# Mutating a minibinder against a bacterial RNase H type-1 domain-containing protein

The target is a bacterial RNase H type-1 domain-containing protein.

Target sequence: MNSIVTLNIYTDGGSRGNPGDAAYGFYIETEEKRQVAKKGERLGTTTNNVAEYTGIYESLKWVSENLSLFPNLTKVNVFMDSLLAASQLKGIYKIKNAKLREIFFEIKSLEKKIKVPITYLHIPREQNRIADRLVNIALDGKY

Starting binder sequence: QNVDEDHVKLLTEVMLDLAAKMSKEERKGFIAMLKEMIPQGDAEGDKLSQLQRTLLVAMKRAAKELEAQQ

The predicted pose of the binder on its target:
């Protein structure tokens, strides 16, 4: 009834060293700011960019697996604090790293499964604090 | 073979859709990349994940289809 028509996803990934000990985080909420899902997870040793792409992939995988919860969904927005990642998700030919290209194609396959428009948007880092905190919690081993 | 054919078809469609938006010269470079890209599998004898295997099959399939269109 008060149906969810938009999901807003905040993603982040990072490493301590590049490459280094890495993690991703994502936070999903409704347009009304109600929490839908959140996750942070360590990735082992990898690069900052791989961690960032993995966070995007994992958030969209979650949506694709839970589409039945959102029968009225019409749009998904994915926010990240990396302008480069947002720009690259619009054009494969600028991704030189083979691992990032692998993740990129998987992200695009999830777009087709989700079937509603997905928009990738750059935001300032201070607007991505929940996802950033999930990364740091995962890296710090708290819990 | 440990290949999810539905996923291979999906990835192949992704690659064909991307190529359809490219210029002729961009498509030529894209086809070359699809033929030469090696998914990240390491430590010689390390096993490619099921996702990497499906990706490899899809890249080869899309490259063949795109070459036939030229």

None of these binders has been made or tested, so every structure and binding effect is computed rather than measured.

## Methionine 15 to alanine

Met15, on the binder's first helix, rests against the target's Phe105. Cutting it back to alanine is expected to strengthen the complex.

Ala15 only grazes the ring, but binder Val14 and Leu34 now reach it, and binder Glu36 forms a salt bridge with target Arg101. Binder Glu13, Leu18 and Gln52 give up contacts in exchange. Probably the smaller side chain lets the helices settle differently around Phe105. This candidate becomes the parent sequence, on which further mutations are made.

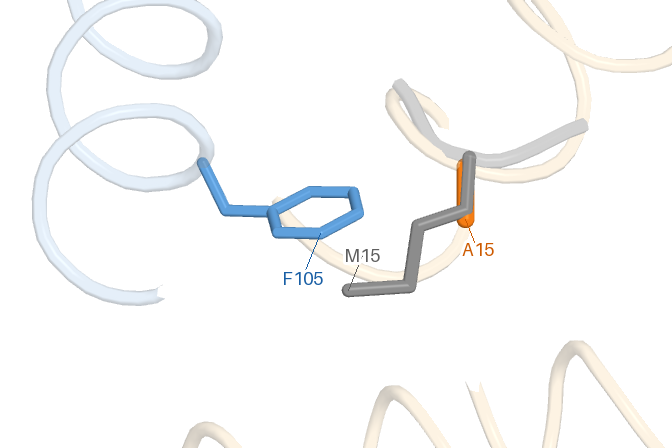
Methionine 15 to alanine beside target Phe105, with the old side chain in gray, the new one in orange and the target in blue. Each close-up shows one of several predicted models, with close polar atoms joined by dashes; the discussion ignores those that don't recur across predictions.

## Glutamine 40 to glutamate

In the parent sequence, Gln40 on the second helix makes no lasting contact with the target. The glutamate variant is predicted to keep about the same affinity.

Glu40 hydrogen-bonds to target Glu102, but through its backbone, so the new carboxylate seems to add little. The mutation is not kept.

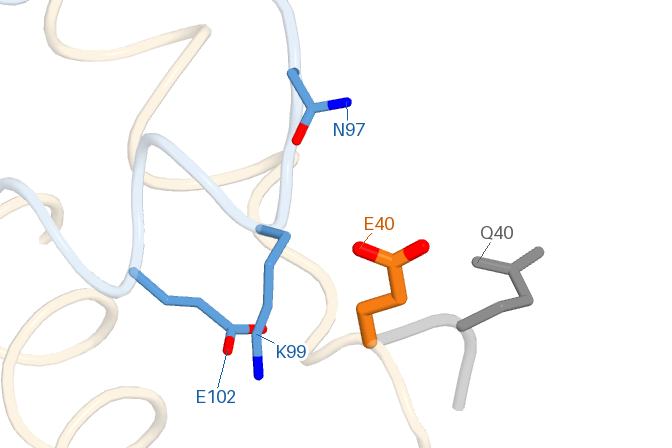
Glutamine 40 to glutamate near target Asn97, Lys99 and Glu102, with the old binder overlaid on the new pose.

## Methionine 33 to tryptophan

Met33, on the binder's second helix, lies against target Arg101 and Phe105. With tryptophan in its place, the binder's modelled hold is looser.

Trp33 keeps those neighbours, reaches target Ile95 and Phe104, and hydrogen-bonds to the Ile95 backbone and, through its own backbone, to Arg101. However, binder Val14 leaves target Lys112, and binder Met37 leaves Phe105. The rigid indole may win its contacts at the expense of the surrounding fit, and Met33 stays.

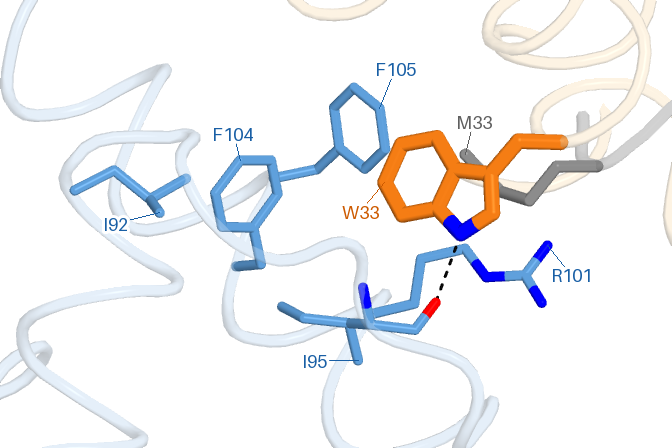
Methionine 33 to tryptophan among target Ile92, Ile95, Arg101, Phe104 and Phe105.

## Glutamate 36 to proline

Binder Glu36, about a turn further along, forms the salt bridge with target Arg101. When it becomes proline, predicted binding gets much worse.

Pro36 has no stable partner on the target. Besides removing the charge, proline lacks the amide hydrogen that a helix uses for its backbone bonding, so a distorted second helix may account for much of the loss. The candidate is dropped.

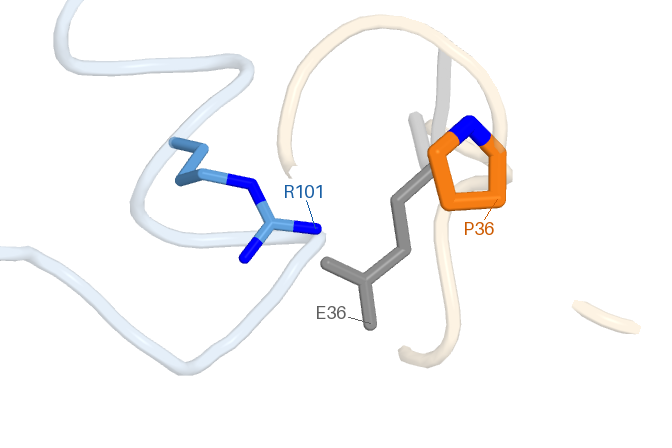
Glutamate 36 to proline beside target Arg101.

## Valine 14 to methionine

Val14, on the binder's first helix, nestles among target Phe105, Lys108, Ser109 and Lys112. The computed outcome of changing it to methionine is a large loss of binding.

The variant cannot be placed reliably on the target, so there are no new contacts to interpret. A plausible reading is that the space around valine is too tight for a longer side chain. The parent sequence stands.

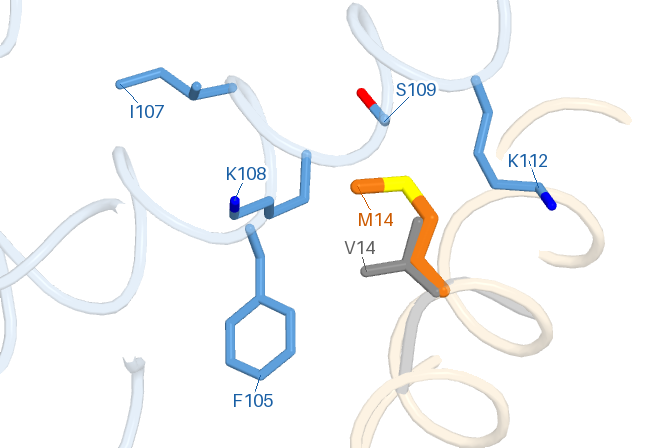
Valine 14 to methionine, with the variant overlaid on the earlier design's pose, among target Phe105, Ile107, Lys108, Ser109 and Lys112.

## Leucine 10 to tryptophan

Binder Leu10 sits a turn before Val14, against target Ser109, Lys112 and Lys113. Replacing it with tryptophan is expected to weaken the complex.

Trp10 still touches both lysines and hydrogen-bonds to Ser109, while binder Leu18 and Gln52 pick up contacts. But binder His7 loses its hydrogen bond to target Glu106, and binder Leu11 and Val14 come off target Phe105. The bulky ring probably shifts the first helix, and leucine is retained.

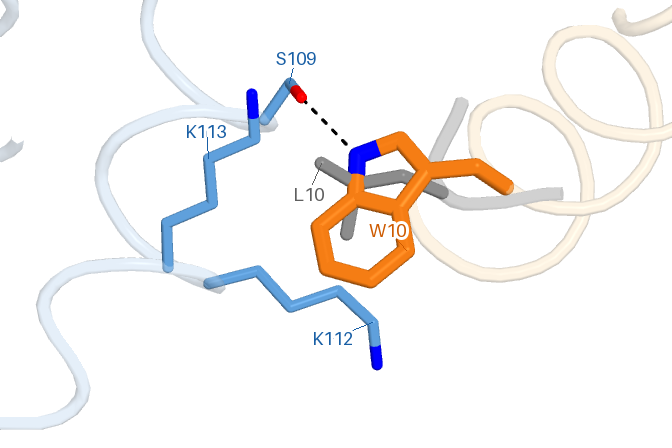
Leucine 10 to tryptophan against target Ser109, Lys112 and Lys113.

## Glutamate 44 to lysine

Glu44, on the binder's second helix, does not engage the target in any consistent way. The lysine variant keeps roughly the same predicted affinity.

Lys44 finds no partner either, which likely explains why reversing the charge matters so little. Elsewhere, binder Gln40 meets target Ala98, and the bridge from binder Glu36 to target Arg101 disappears, suggesting that this ion pair is dispensable. The mutation is not carried forward.

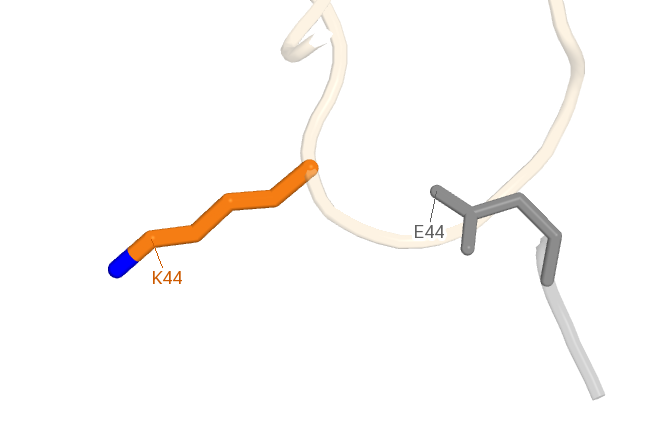
Glutamate 44 to lysine, with the old binder overlaid on the new pose and no target residue near enough to draw.

## Methionine 37 to glutamate

Met37, on the binder's second helix, leans on target Arg101 and Phe105. With glutamate here, the modelled hold on the target is far looser.

One might imagine Glu37 pairing with the arginine, but it makes no persistent contact. Binder Met59 also leaves Phe105, and gains at binder Leu18 and Gln52 do not compensate. The likely trouble is that a carboxylate is costly to bury and cannot replace nonpolar packing against an aromatic ring. Met37 remains.

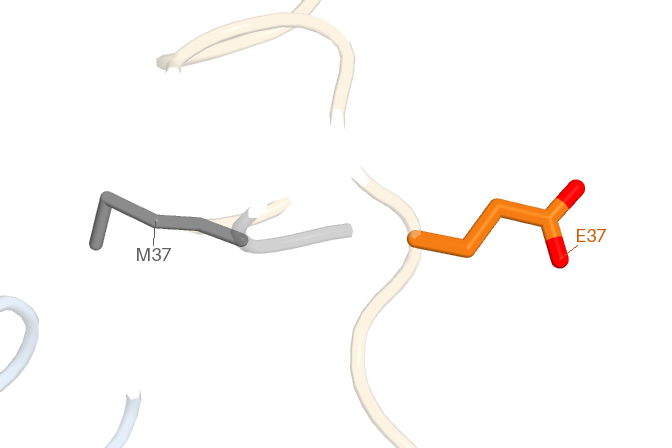
Methionine 37 to glutamate, with the old binder superimposed on the new pose and no target residue within drawing range.

## Methionine 33 to phenylalanine

This candidate returns to binder Met33, the neighbour of target Arg101 and Phe105. When it becomes phenylalanine, predicted binding gets much worse.

No trustworthy bound arrangement emerges, so contacts cannot explain the result. Since tryptophan also loses here, the site may need a slim, flexible side chain. Size alone is not the answer, because the smaller ring fares worse. The parent sequence is unchanged.

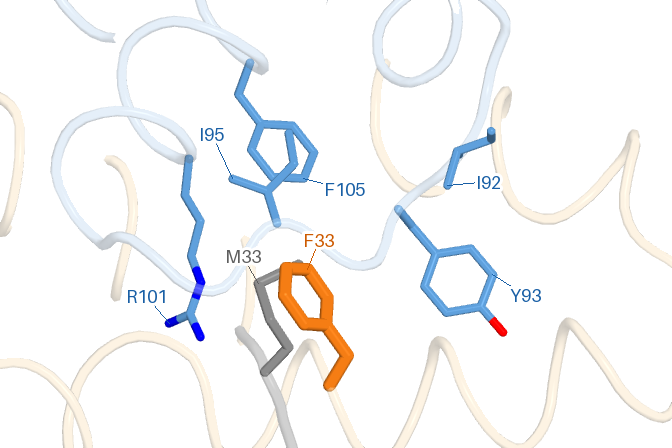
Methionine 33 to phenylalanine with target Ile92, Tyr93, Ile95, Arg101 and Phe105.

## Valine 14 to isoleucine

Isoleucine adds a single methylene to binder Val14, which touches target Phe105, Lys108, Ser109 and Lys112. The predicted outcome is a large loss of binding.

Ile14 keeps the same neighbours, but binder Leu10, Leu34 and Glu36 part from target Lys113, Phe105 and Arg101, respectively. Taken with the methionine result, this suggests a point of close approach where even a little extra bulk disturbs the wider interface. Valine stays.

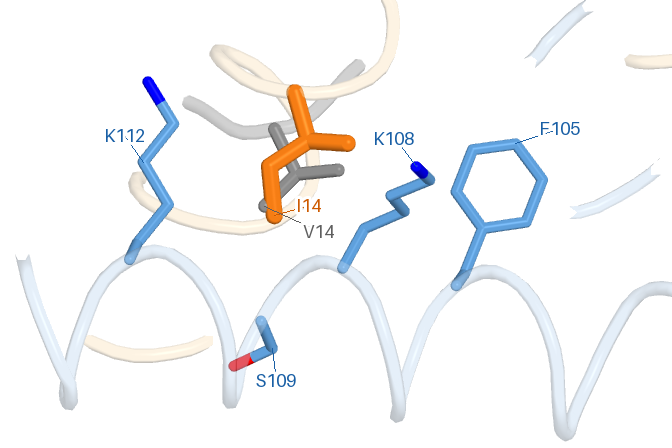
Valine 14 to isoleucine among target Phe105, Lys108, Ser109 and Lys112.

## Leucine 51 to arginine

Leu51, on the binder's third helix, only brushes target Glu106. Mutating it to arginine is expected to strengthen the complex.

Arg51 lies along Glu106 and forms a salt bridge with it. Binder Gln40 also engages target Ala98, Lys99 and Glu102, while binder Glu36 loses its bridge to target Arg101. The gain probably comes from offering the carboxylate a long, positively charged partner in place of a nonpolar one. This candidate becomes the parent sequence.

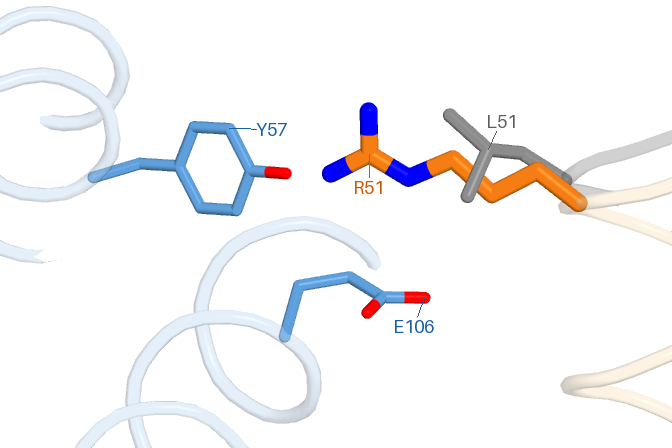
Leucine 51 to arginine beside target Tyr57 and Glu106.

## Phenylalanine 30 to valine

Phe30, on the binder's second helix, sits against target Phe105. The valine variant is predicted to lose affinity.

Val30 makes no sustained contact, and binder Met37 slips off Phe105 as well. Binder Gln40 leaves target Ala98 and Lys99, although binder Glu36 regains its salt bridge. Valine is presumably too short to fill the ring's place in the nonpolar cluster, and Phe30 is kept.

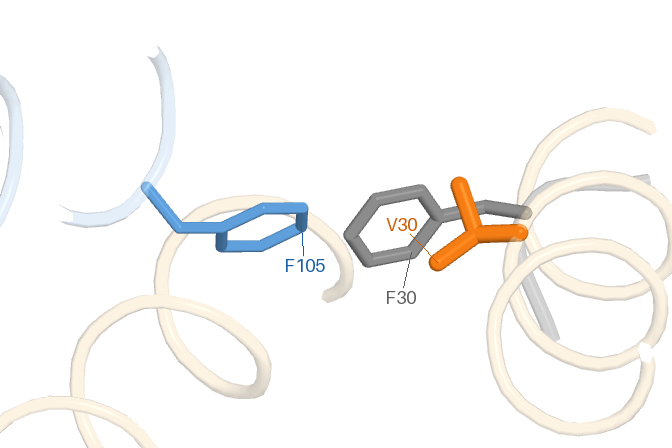
Phenylalanine 30 to valine near target Phe105.

## Leucine 18 to isoleucine

In the current parent sequence, Leu18 on the first helix touches target Phe104 and Phe105. With isoleucine, the modelled hold is neither appreciably tighter nor looser.

Ile18 meets both rings, so a nonpolar side chain of equal volume apparently does the same job. Binder Gln40 drifts from target Ala98 and Lys99 at no evident cost. The mutation is not adopted.

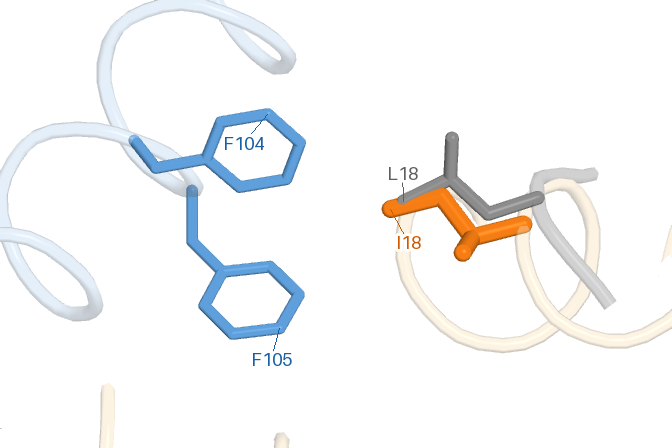
Leucine 18 to isoleucine against target Phe104 and Phe105.

## Aspartate 17 to alanine

Asp17, on the binder's first helix, forms a salt bridge with target Lys112. When it is trimmed to alanine, computed binding gets much worse.

Ala17 scarcely reaches the lysine, binder Val14 loses target Phe105, and binder Gln40 loses target Lys99. The ion pair may help hold the first helix in register, in addition to its direct attraction. Asp17 stays.

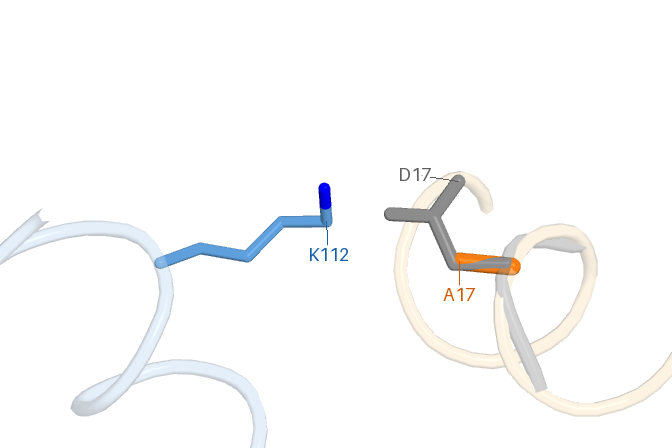
Aspartate 17 to alanine beside target Lys112.

## Proline 39 to alanine

Pro39 lies in the binder's second helix, in glancing contact with target Glu102. The predicted outcome of changing it to alanine is a gain in binding.

Ala39 has no regular contact of its own. Binder Glu36 recovers its bridge to target Arg101, and binder Gln52 hydrogen-bonds to Glu102, while binder Val14 and Gln40 shed some packing. The effect looks indirect: alanine favors a helix and may let this stretch position its neighbours better. This candidate becomes the parent sequence.

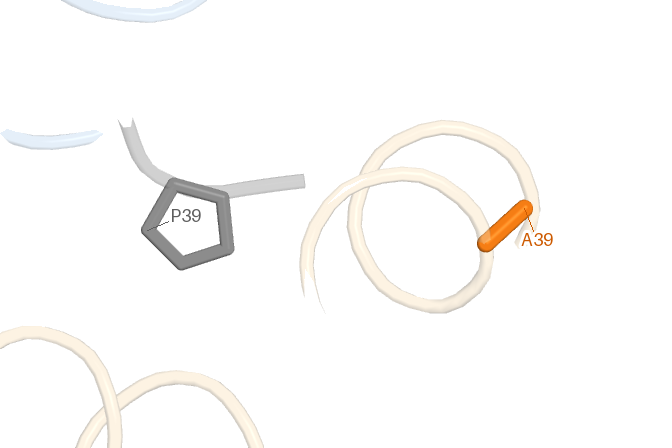
Proline 39 to alanine, with the old binder overlaid on the new pose and no target residue close enough to show.

## Glutamine 40 to glutamate, beside Ala39

Binder Gln40 now follows an alanine and just skims target Ala98. In this setting, the glutamate variant is predicted to keep about the same affinity.

Glu40 touches Ala98 just as lightly. With the same result in two backgrounds, the position seems indifferent to amide versus carboxylate. Glutamine is retained.

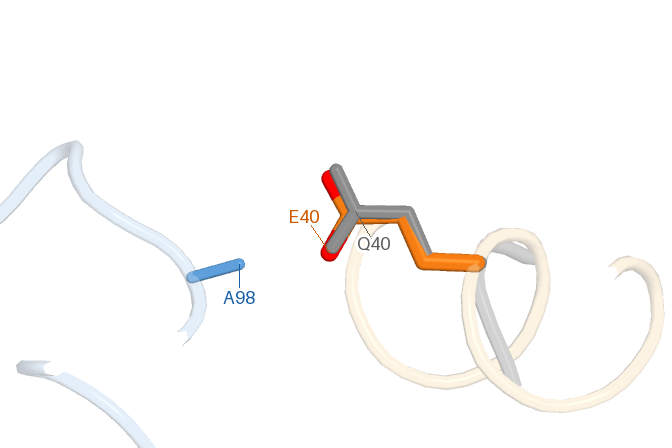
Glutamine 40 to glutamate near target Ala98.

## Glutamate 44 to alanine

Binder Glu44, on the second helix, still has no settled partner on the target. With alanine there, the modelled hold is essentially unchanged.

Ala44 is equally unengaged. As with lysine, the position appears to lie outside the interface, and the parent sequence stands.

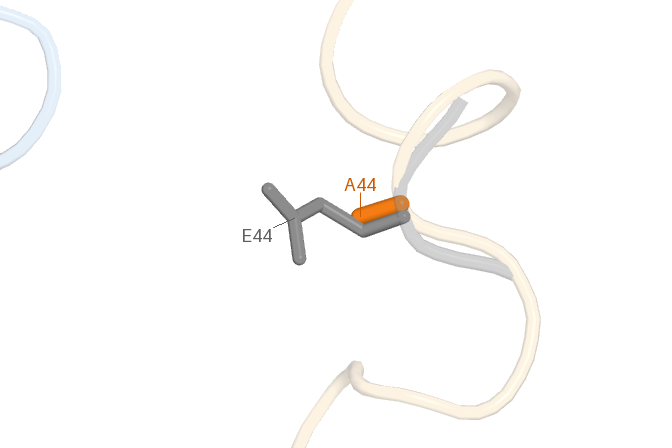
Glutamate 44 to alanine, with no target residue near enough to be drawn.

## The design with Ala15, Ala39 and Arg51

The best design carries methionine 15 to alanine, leucine 51 to arginine and proline 39 to alanine. It is predicted to bind far better than the starting binder, and its interface is modelled with confidence.

Final binder sequence: QNVDEDHVKLLTEVALDLAAKMSKEERKGFIAMLKEMIAQGDAEGDKLSQRQRTLLVAMKRAAKELEAQQ

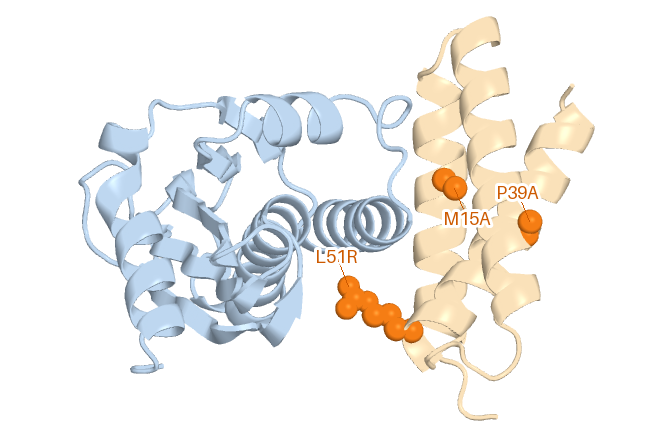
The whole final complex, with the target in pale blue, the binder in pale orange and the side chains that differ from the start as orange spheres.

## What this target wants from a binder

The predictions favor a closely fitted nonpolar cradle for target Phe105, built in the final binder from Leu11, Phe30, Met33, Met37, Leu55 and Met59. They prefer phenylalanine over valine at binder position 30, flexible methionines at 33 and 37, and a small alanine nearby at 15. On the first helix they favor Leu10 and a compact Val14 against the target surface around Ser109, while leucine and isoleucine serve about equally at 18, beside target Phe104.

Around that core, the predictions favor complementary charges: binder Asp17 for target Lys112, and binder Arg51 for target Glu106. Binder His7 and Gln52 add hydrogen bonds to target Glu106 and Glu102, though neither is probed by mutation. The bridge from binder Glu36 to target Arg101 seems less essential, and the substitutions tried at binder positions 40 and 44 matter little.

The predictions argue against extra bulk at binder positions 10 and 14, aromatic rings at 33, an acid at 37, removal of the acid at 17, and proline at 36 or 39 in the second helix. On this surface, a side chain that gains contacts for itself can still lower predicted affinity if its neighbours lose theirs.